Engineer: What is the target?

Analyst: The gas vesicle protein GvpL/GvpF from Halobacteriales, possibly just one domain. The site spans several helices and nearby loops. Structures and binding effects alike come from computer models, not measurements.

Engineer: The target sequence is: MKLHVAGTTYTGAVVDLRTRNVDGRTIAASIRGQQSVPVVSCPGPPSVYAYAGHVHPSMGLRTRTALAAAARSRGYETPQDNAITECHAQLAELECSPPELPDPIDPVPESTIDGLQEAVATHRGRLTARQAVGADDGAVQAALRDAATELSERETRQAAARETRELRRERARAYRDTLEEQRRLTDELANLRRSARATLVDRCADTFARAIEAVPGPVPDDPFDADPVTAALAVLRVAKTPAPVVLETDRFRTPAAASDCLDAPVVRC

The starting binder, a nanobody, is: EVQLVESGGGLVQTGDSLRLSCAASGSYFYDSYMAWFRQAPGKQRELVARVLYVSNIKYADFAKVRFTISRDTAKQTVYLQMSSLRPEDTAVYYCAVLDEEATYWGQGTQVTVSS

Predicted complex (target, then binder):
């Protein structure tokens, strides 16, 4: 590693900063590429560094999550990995914007349509009767044309109102179906990730138990009950650690001993 | 902030080759999938290929003969070598990082294959 702090440049696999009054959080953030100061030149850290890249006495640890990340740093795969990728692709395909709805059209009452249909039928019957006896039919023809025209206009509006209402319903249902599918895929992805995590933890459980015994600290009956500092050190011993680990703990006699135990570059703060 | 920047797209003819690049910044994605997706006009976005580390690779069926994904973990860069390009490969190609907590997307790079 190469580390520049307060005008001094440090190089090597082990850097001791205890006399420099440096905040280990800022160094860990720079190692993870989240800050540009202090300047750190090192290999890119695996995701396990988000959990255990900075070890300090007041830390918490999601031990199973951190151990799964350690397994990933070693290149372990799970049966769920292809399904996880497919869920991401399907989620990326969903368009979850609220729909644009056409303005509703006021429907024509059915009684209005029924009344106009009856009027047309009545006028047709009168026209047929007048024609059968040779009577004048001019007024009846005009009434039939007027009723038929109004019926046609009302039927057109009623059809438009039905079509608009159906379109509004279809778009609303499609949107709800899309949101439900998004939720289903999100839940499935979460379940797949939990299963993948359990698989990775099981793959590393024996190695982790041995690491708990190898790192300085209390050894509980169940390795997963270890205190956060002991668990973090054990996770780091399981993980691939090409980038520096930041230690603010007295668990090791020297920073060099920590580097040897963890097989990692170390920054001691 | 996480950023993905694609490059290498353009207009080419049937049978040509292109190499797409995508550089990730703002974090390190050593043990996350990096992937290429594509979206043709009027079609859904679809996976082209993904890689974990440098060797755990999966291709879509349409890609596995003609396309090669590769990754430089030191540069946090993923590549898509496309050969024997066809008009149906015309699409916007998106780089993605499939992290455990989130998916990150690039802006996309246009690939157009003319007859």
């Amino acid at each position: 590693m190469k580390l520049h702090v307060a005008g001094t440049t440090y190089t090597g696999a082990v850097v001791d900063l205890r006399t420099r009054n440096v905040d280990g959080r800022t160094i860990a953030a720079s190692i993870r590429g989240q800050q540009s100061v202090p300047v750190v030149s090192c290999p890119g850290p695996p995701s396990v560094y988000a959990y255990a890249g900075h070890v300090h006495p007041s830390m918490g640890l999601r031990t199973r999550t951190a151990l799964a990340a350690a397994a990933r740093s070693r290149g372990y795969e799970t049966p769920q990995d292809n399904a996880i990728t497919e869920c991401h692709a399907q989620l990326a395909e969903l368009e979850c914007s609220p729909p644009e709805l056409p303005d509703p059209i006021d429907p024509v009452p059915e009684s209005t349509i029924d009344g106009l249909q009856e009027a047309v039928a009545t006028h047709r019957g009168r026209l047929t009767a007048r024609q059968a006896v040779g009577a004048d039919d001019g007024a009846v023809q005009a009434a039939l044309r007027d009723a038929a025209t109004e019926l046609s206009e009302r039927e057109t509006r009623q059809a438009a109102a039905r079509e608009t209402r159906e379109l509004r319903r279809e778009r609303a249902r499609a949107y709800r179906d899309t949101l439900e599918e998004q939720r289903r895929l999100t839940d499935e992805l979460a379940n797949l990730r939990r299963s993948a995590r359990a698989t990775l933890v099981d793959r590393c459980a024996d190695t982790f138990a041995r690491a708990i015994e190898a790192v300085p600290g209390p050894v509980p009956d169940d390795p997963f009950d270890a205190d956060p500092v002991t668990a973090a050190l054990a996770v780091l011993r399981v993980a691939k650690t090409p980038a520096p680990v930041v230690l603010e703990t007295d668990r090791f006699r020297t920073p060099a001993a920590a580097s040897d135990c963890l097989d990692a570059p170390v920054v001691r703060c | 902030e996480v950023q993905l920047v694609e490059s290498g797209g353009g207009l080419v003819q049937t049978g040509d080759s292109l190499r797409l690049s995508c550089a990730a910044s703002g974090s390190y994605f050593y043990d996350s999938y990096m992937a290429w997706f594509r979206q043709a006009p009027g079609k859904q976005r679809e996976l082209v290929a993904r890689v974990l580390y440098v060797s755990n690779i999966k291709y879509a069926d349409f890609a596995k003969v003609r396309f090669t994904i590769s990754r430089d973990t030191a540069k946090q860069t993923v590549y898509l070598q496309m050969s024997s390009l066809r008009p149906e490969d015309t699409a916007v190609y998106y780089c993605a990082v499939l992290d455990e907590e989130a998916t990150y997307w690039g802006q996309g790079t246009q690939v157009t294959v003319s007859s």

Numbering is sequential along each chain, and swaps always name binder residues. After p.Ser27Tyr/p.Tyr33Asp, how well does it bind?

Analyst: Probably far less well than the reference, our best design so far. In CDR1, Ser27 grazes target Arg32 and Gly33, while Tyr33 hydrogen-bonds to target Asp81. Aspartate could repel that acid, but the candidate has no reliable pose, and neither swap is isolated.

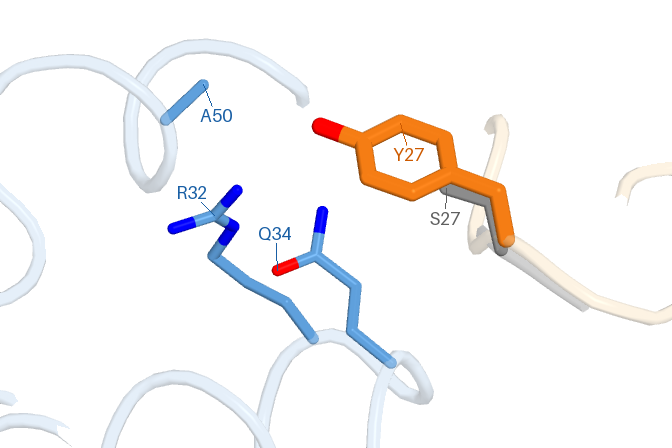
p.Ser27Tyr overlaid on the reference pose near target Arg32, Gln34 and Ala50, with the old side chain gray, the new orange and target residues blue. Here and below, any dashes link polar atoms that lie close in one sampled model; the text goes by what most predictions agree on, which may be fewer bonds.

Engineer: Is p.Gly26Glu/p.Glu101Asp a gain-of-binding candidate?

Analyst: No, a large loss is predicted. CDR1's Gly26 only brushes target Gly33, and CDR3's Glu101 only brushes target Tyr51. The new placement is uncertain, and such light contacts don't explain the drop.

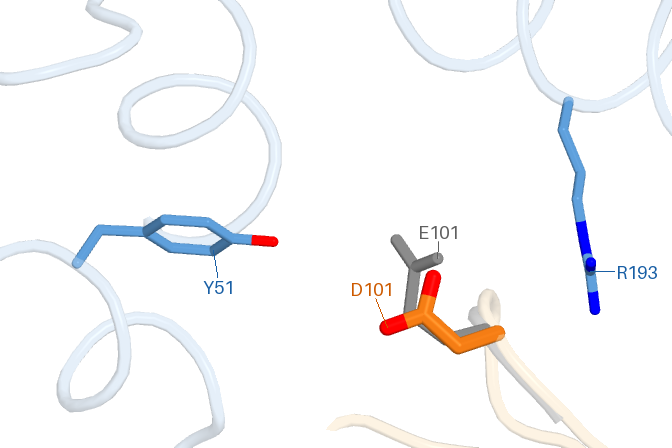
p.Glu101Asp near target Tyr51 and Arg193.

Engineer: If the reference acquires p.Asp31Asn, which way does binding move?

Analyst: Sharply downward, most likely. CDR1's Asp31 hydrogen-bonds to target Ser47's side chain and backbone and lies against Pro46 and Arg72. Asparagine is similar in size but neutral, so charge or hydrogen-bond acceptance may matter, though no dependable pose confirms it.

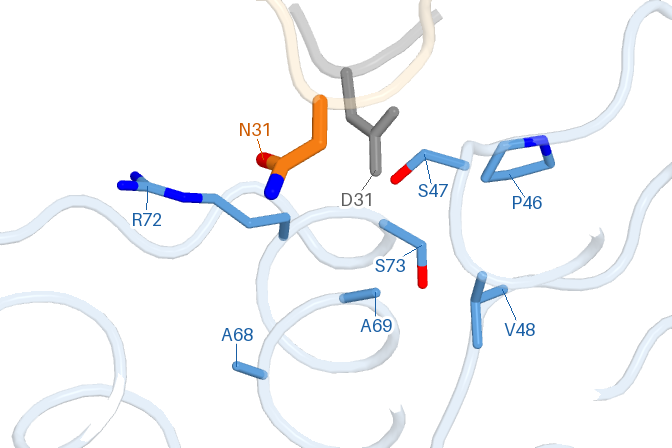
p.Asp31Asn overlaid on the reference pose near target Pro46, Ser47 and Arg72.

Engineer: Does p.Ser27Phe/p.Tyr28Ser leave binding better or worse?

Analyst: Worse, by prediction. CDR1's Tyr28 rests against target Arg32, Gly33, Gly44 and Pro45, a surface serine is too small to cover. Added bulk at 27 could also contribute; the pose is unresolved.

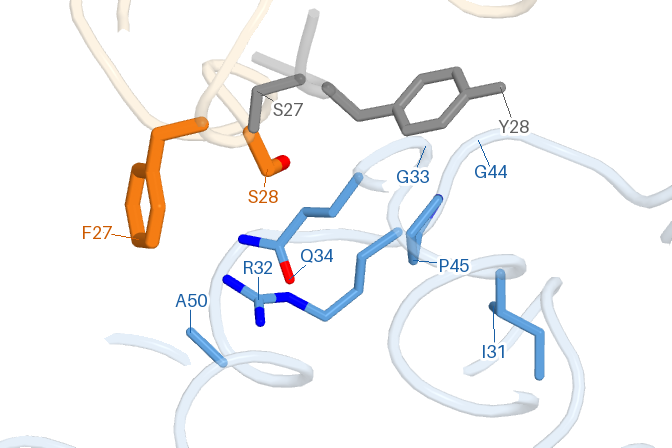
p.Ser27Phe/p.Tyr28Ser near target Arg32, Gly33, Gly44 and Pro45.

Engineer: Up, down or flat for p.Tyr30Phe/p.Lys58Arg?

Analyst: Down, in the model. CDR1's Tyr30 meets target Pro46 and hydrogen-bonds to Lys240, while CDR2's Lys58 skims target Asn82. Phenylalanine lacks the hydroxyl, but with paired swaps and an uncertain pose, the cause stays open.

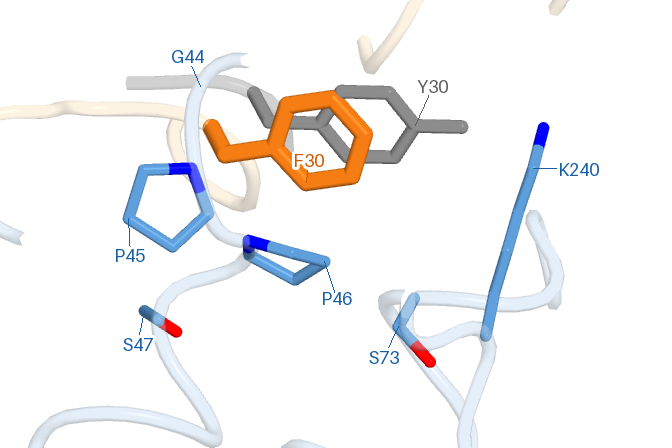
p.Tyr30Phe near target Pro46, Ser47 and Lys240.

Engineer: How well does it bind after p.Tyr30Phe/p.Lys58Leu?

Analyst: Probably far less well than the reference, again without a trustworthy pose. Only position 58 differs from the previous candidate, so leucine seems less suitable than arginine there, perhaps because it cannot hydrogen-bond near target Asn82.

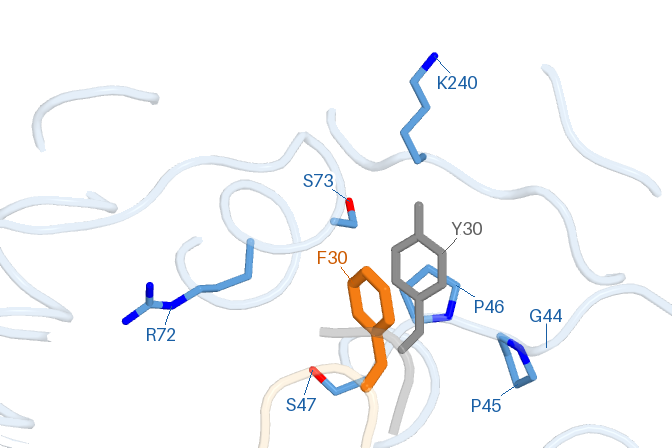
p.Tyr30Phe near target Pro46, Arg72 and Lys240.

Engineer: Should p.Lys58His/p.Glu101Tyr count as a gain?

Analyst: No, it is expected to lose binding. Rings replace flexible, charged side chains that hardly reach target Asn82 and Tyr51. With no settled pose, the contacts offer no explanation.

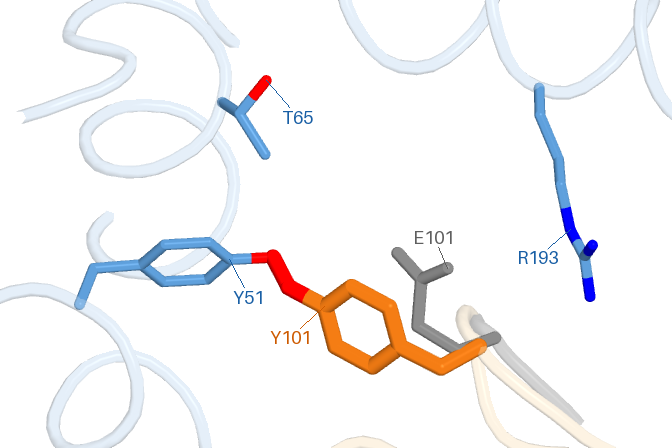
p.Glu101Tyr near target Tyr51, Thr65 and Arg193.

Engineer: Suppose the reference gains p.Lys58Arg/p.Leu98Gln. Where does binding go?

Analyst: Most likely far downward. CDR3's Leu98 nestles against target Thr85 and His88, where polar glutamine may fit poorly. That is tentative, since position 58 changes too and the pose is unclear.

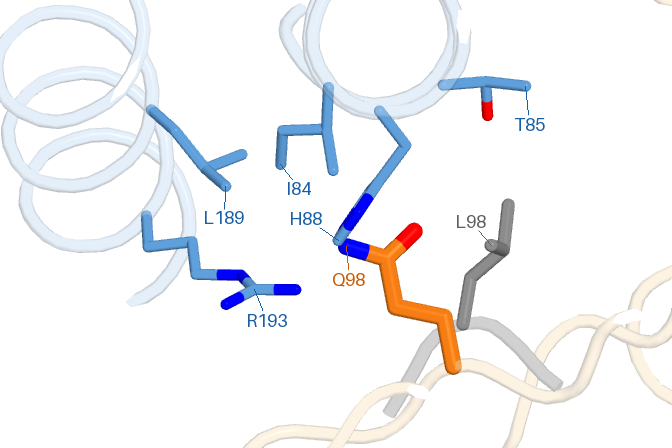
p.Leu98Gln overlaid on the reference pose near target Thr85 and His88.

Engineer: Is p.Asn56Asp better or worse?

Analyst: Much worse, as computed. CDR2's Asn56 hydrogen-bonds to target Glu77. Aspartate would put a negative charge beside that acid, so repulsion is plausible, although the candidate cannot be placed reliably.

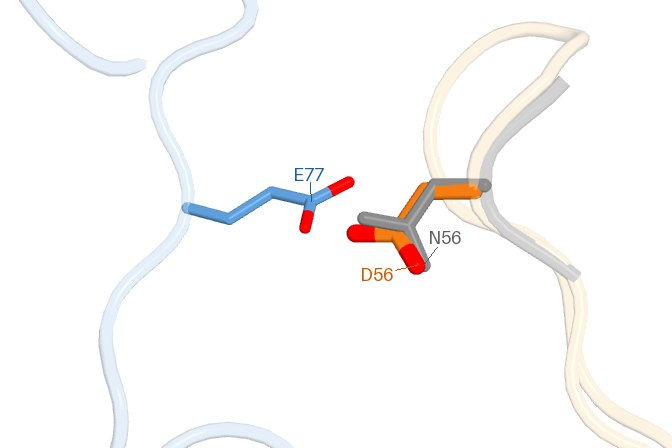
p.Asn56Asp overlaid on the reference pose beside target Glu77.

Engineer: Up, down or flat with p.Phe29Tyr?

Analyst: Up, by prediction, making this the reference. CDR1's Phe29 has no lasting target contact, whereas Tyr29 lies against target Arg32, Pro45, Pro46 and Ser47. Binder Tyr30 also reaches target Pro242, while binder Tyr28 leaves Arg32, Gly33 and Gly44. The added hydroxyl may favor a loop arrangement that brings this ring onto the partly polar surface.

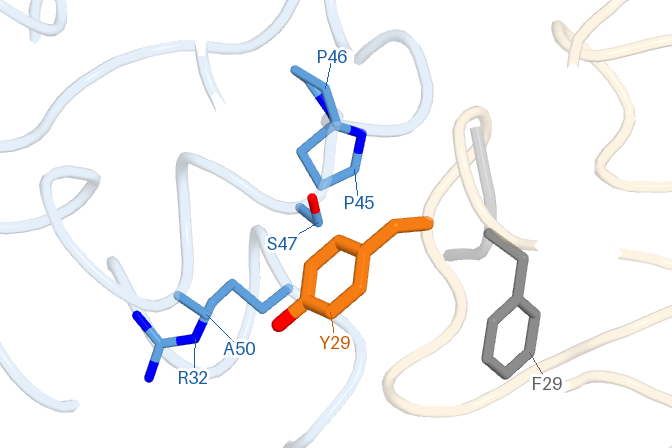
p.Phe29Tyr near target Arg32, Pro45, Pro46 and Ser47.

Engineer: After p.Tyr30Ser/p.Asn56Tyr, how well does it bind?

Analyst: Probably better, and both swaps carry forward. Tyr30 now lies against target Pro45, Pro46 and Pro242 and bonds to Ser73's backbone. Small Ser30 instead hydrogen-bonds to the target backbone at Gly44 and Pro45, keeping the main-chain bond to Pro45. Position 56 moves from target Glu77 to Gly75, where the lack of a side chain leaves room for a ring.

The pose shifts too. Binder Ser27 and Tyr33 gain hydrogen bonds to target Arg32 and Glu77, respectively, while binder Arg50 loses its bond to target Asn82 and binder Leu98 leaves target His88. Neither swap alone can take the credit.

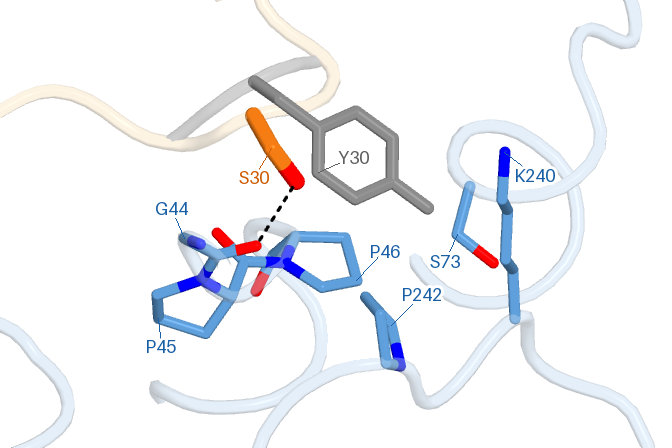
p.Tyr30Ser near target Gly44, Pro45 and Pro46.

Engineer: Is p.Glu100Met a gain-of-binding candidate?

Analyst: No, predicted binding is about unchanged, so the reference stays. CDR3's Glu100 forms a salt bridge with target Arg72; methionine leans against that arginine instead, and the main-chain bond to target Arg193 survives. This contact, plus binder Arg50's restored bond to target Asn82, may offset the lost charge pair.

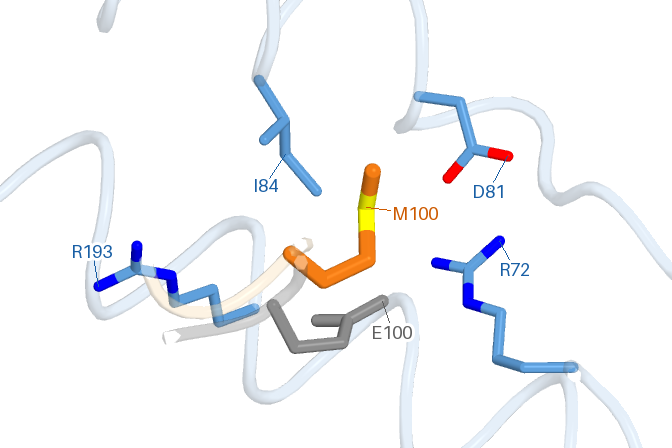
p.Glu100Met near target Arg72 and Arg193.

Engineer: Which direction would p.Lys58Tyr/p.Thr103Ser move binding?

Analyst: Upward, most likely, and this becomes the reference. Lys58 by now hydrogen-bonds to target Asn82, which Tyr58 merely grazes. In CDR3, Ser103 stays against target His88 but loses threonine's hydrogen bond. Meanwhile, binder Arg50 bonds to Asn82 and binder Leu52 meets target Gly75. The benefit may be indirect, and the swaps cannot be separated.

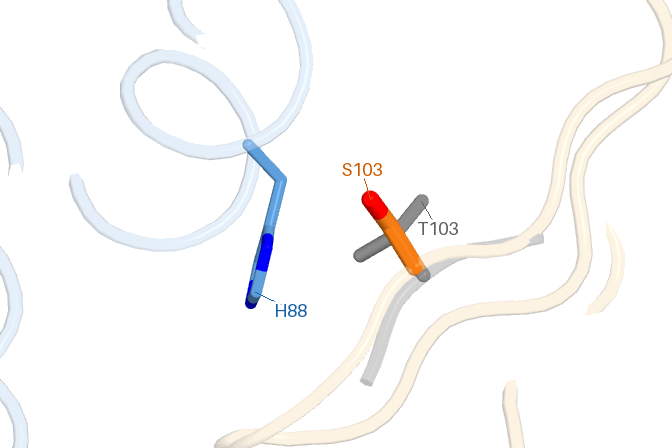
p.Thr103Ser beside target His88.

Engineer: Does p.Ser30Tyr leave binding better or worse?

Analyst: Worse, in the prediction, so serine stays. Tyrosine keeps the main-chain bond to target Pro45 but loses serine's other bonds to Gly44 and Pro45, and binder Asp31 leaves target Ser73. This lone swap suggests that a small hydroxyl side chain suits the loop in this pose.

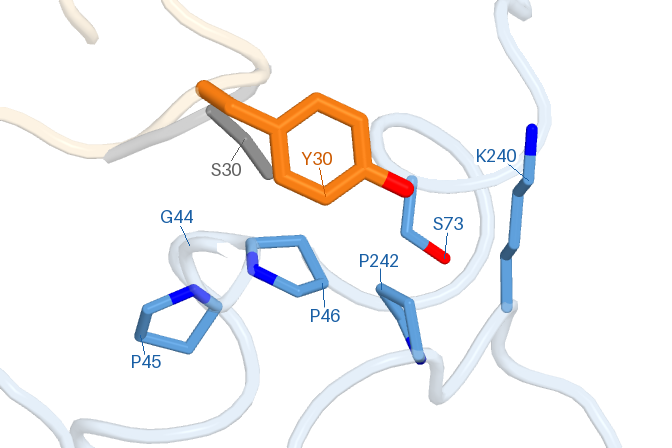
p.Ser30Tyr near target Gly44, Pro45 and Ser73.

Engineer: Which design is best overall?

Analyst: The one carrying p.Phe29Tyr/p.Tyr30Ser/p.Asn56Tyr/p.Lys58Tyr/p.Thr103Ser, predicted to bind far better than the start, with a confidently modelled interface.

Its sequence is: EVQLVESGGGLVQTGDSLRLSCAASGSYYSDSYMAWFRQAPGKQRELVARVLYVSYIYYADFAKVRFTISRDTAKQTVYLQMSSLRPEDTAVYYCAVLDEEASYWGQGTQVTVSS

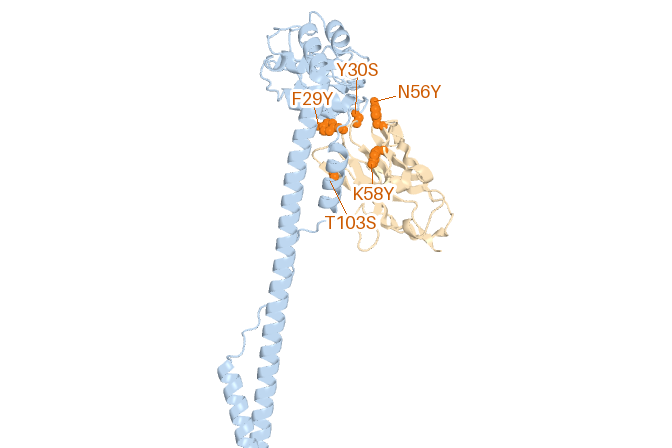
The final complex, with the target pale blue, the binder pale orange and side chains that differ from the start as orange spheres.

Engineer: What does this target want from a binder?

Analyst: The predictions favor a CDR1 fitted to the target's Gly44–Ser47 stretch: tyrosine at 29, small polar serine at 30 and aspartate at 31. Binder Tyr33 and Arg50 supply a hydrogen bond and a positive charge to target Glu77, while Leu52 and Tyr56 cover target Gly75. Framework Phe37 and Trp105 lay aromatic rings on the helix around target Ala89. Binder position 100 accepts glutamate or methionine against target Arg72, and Tyr58 and Ser103 are supported only as a pair.

The models argue against asparagine at 31, aspartate at 56 and restoring tyrosine at 30. Bulk at 27, aspartate at 33, leucine at 58 and glutamine at 98 also look unfavorable, though each appears only alongside another swap.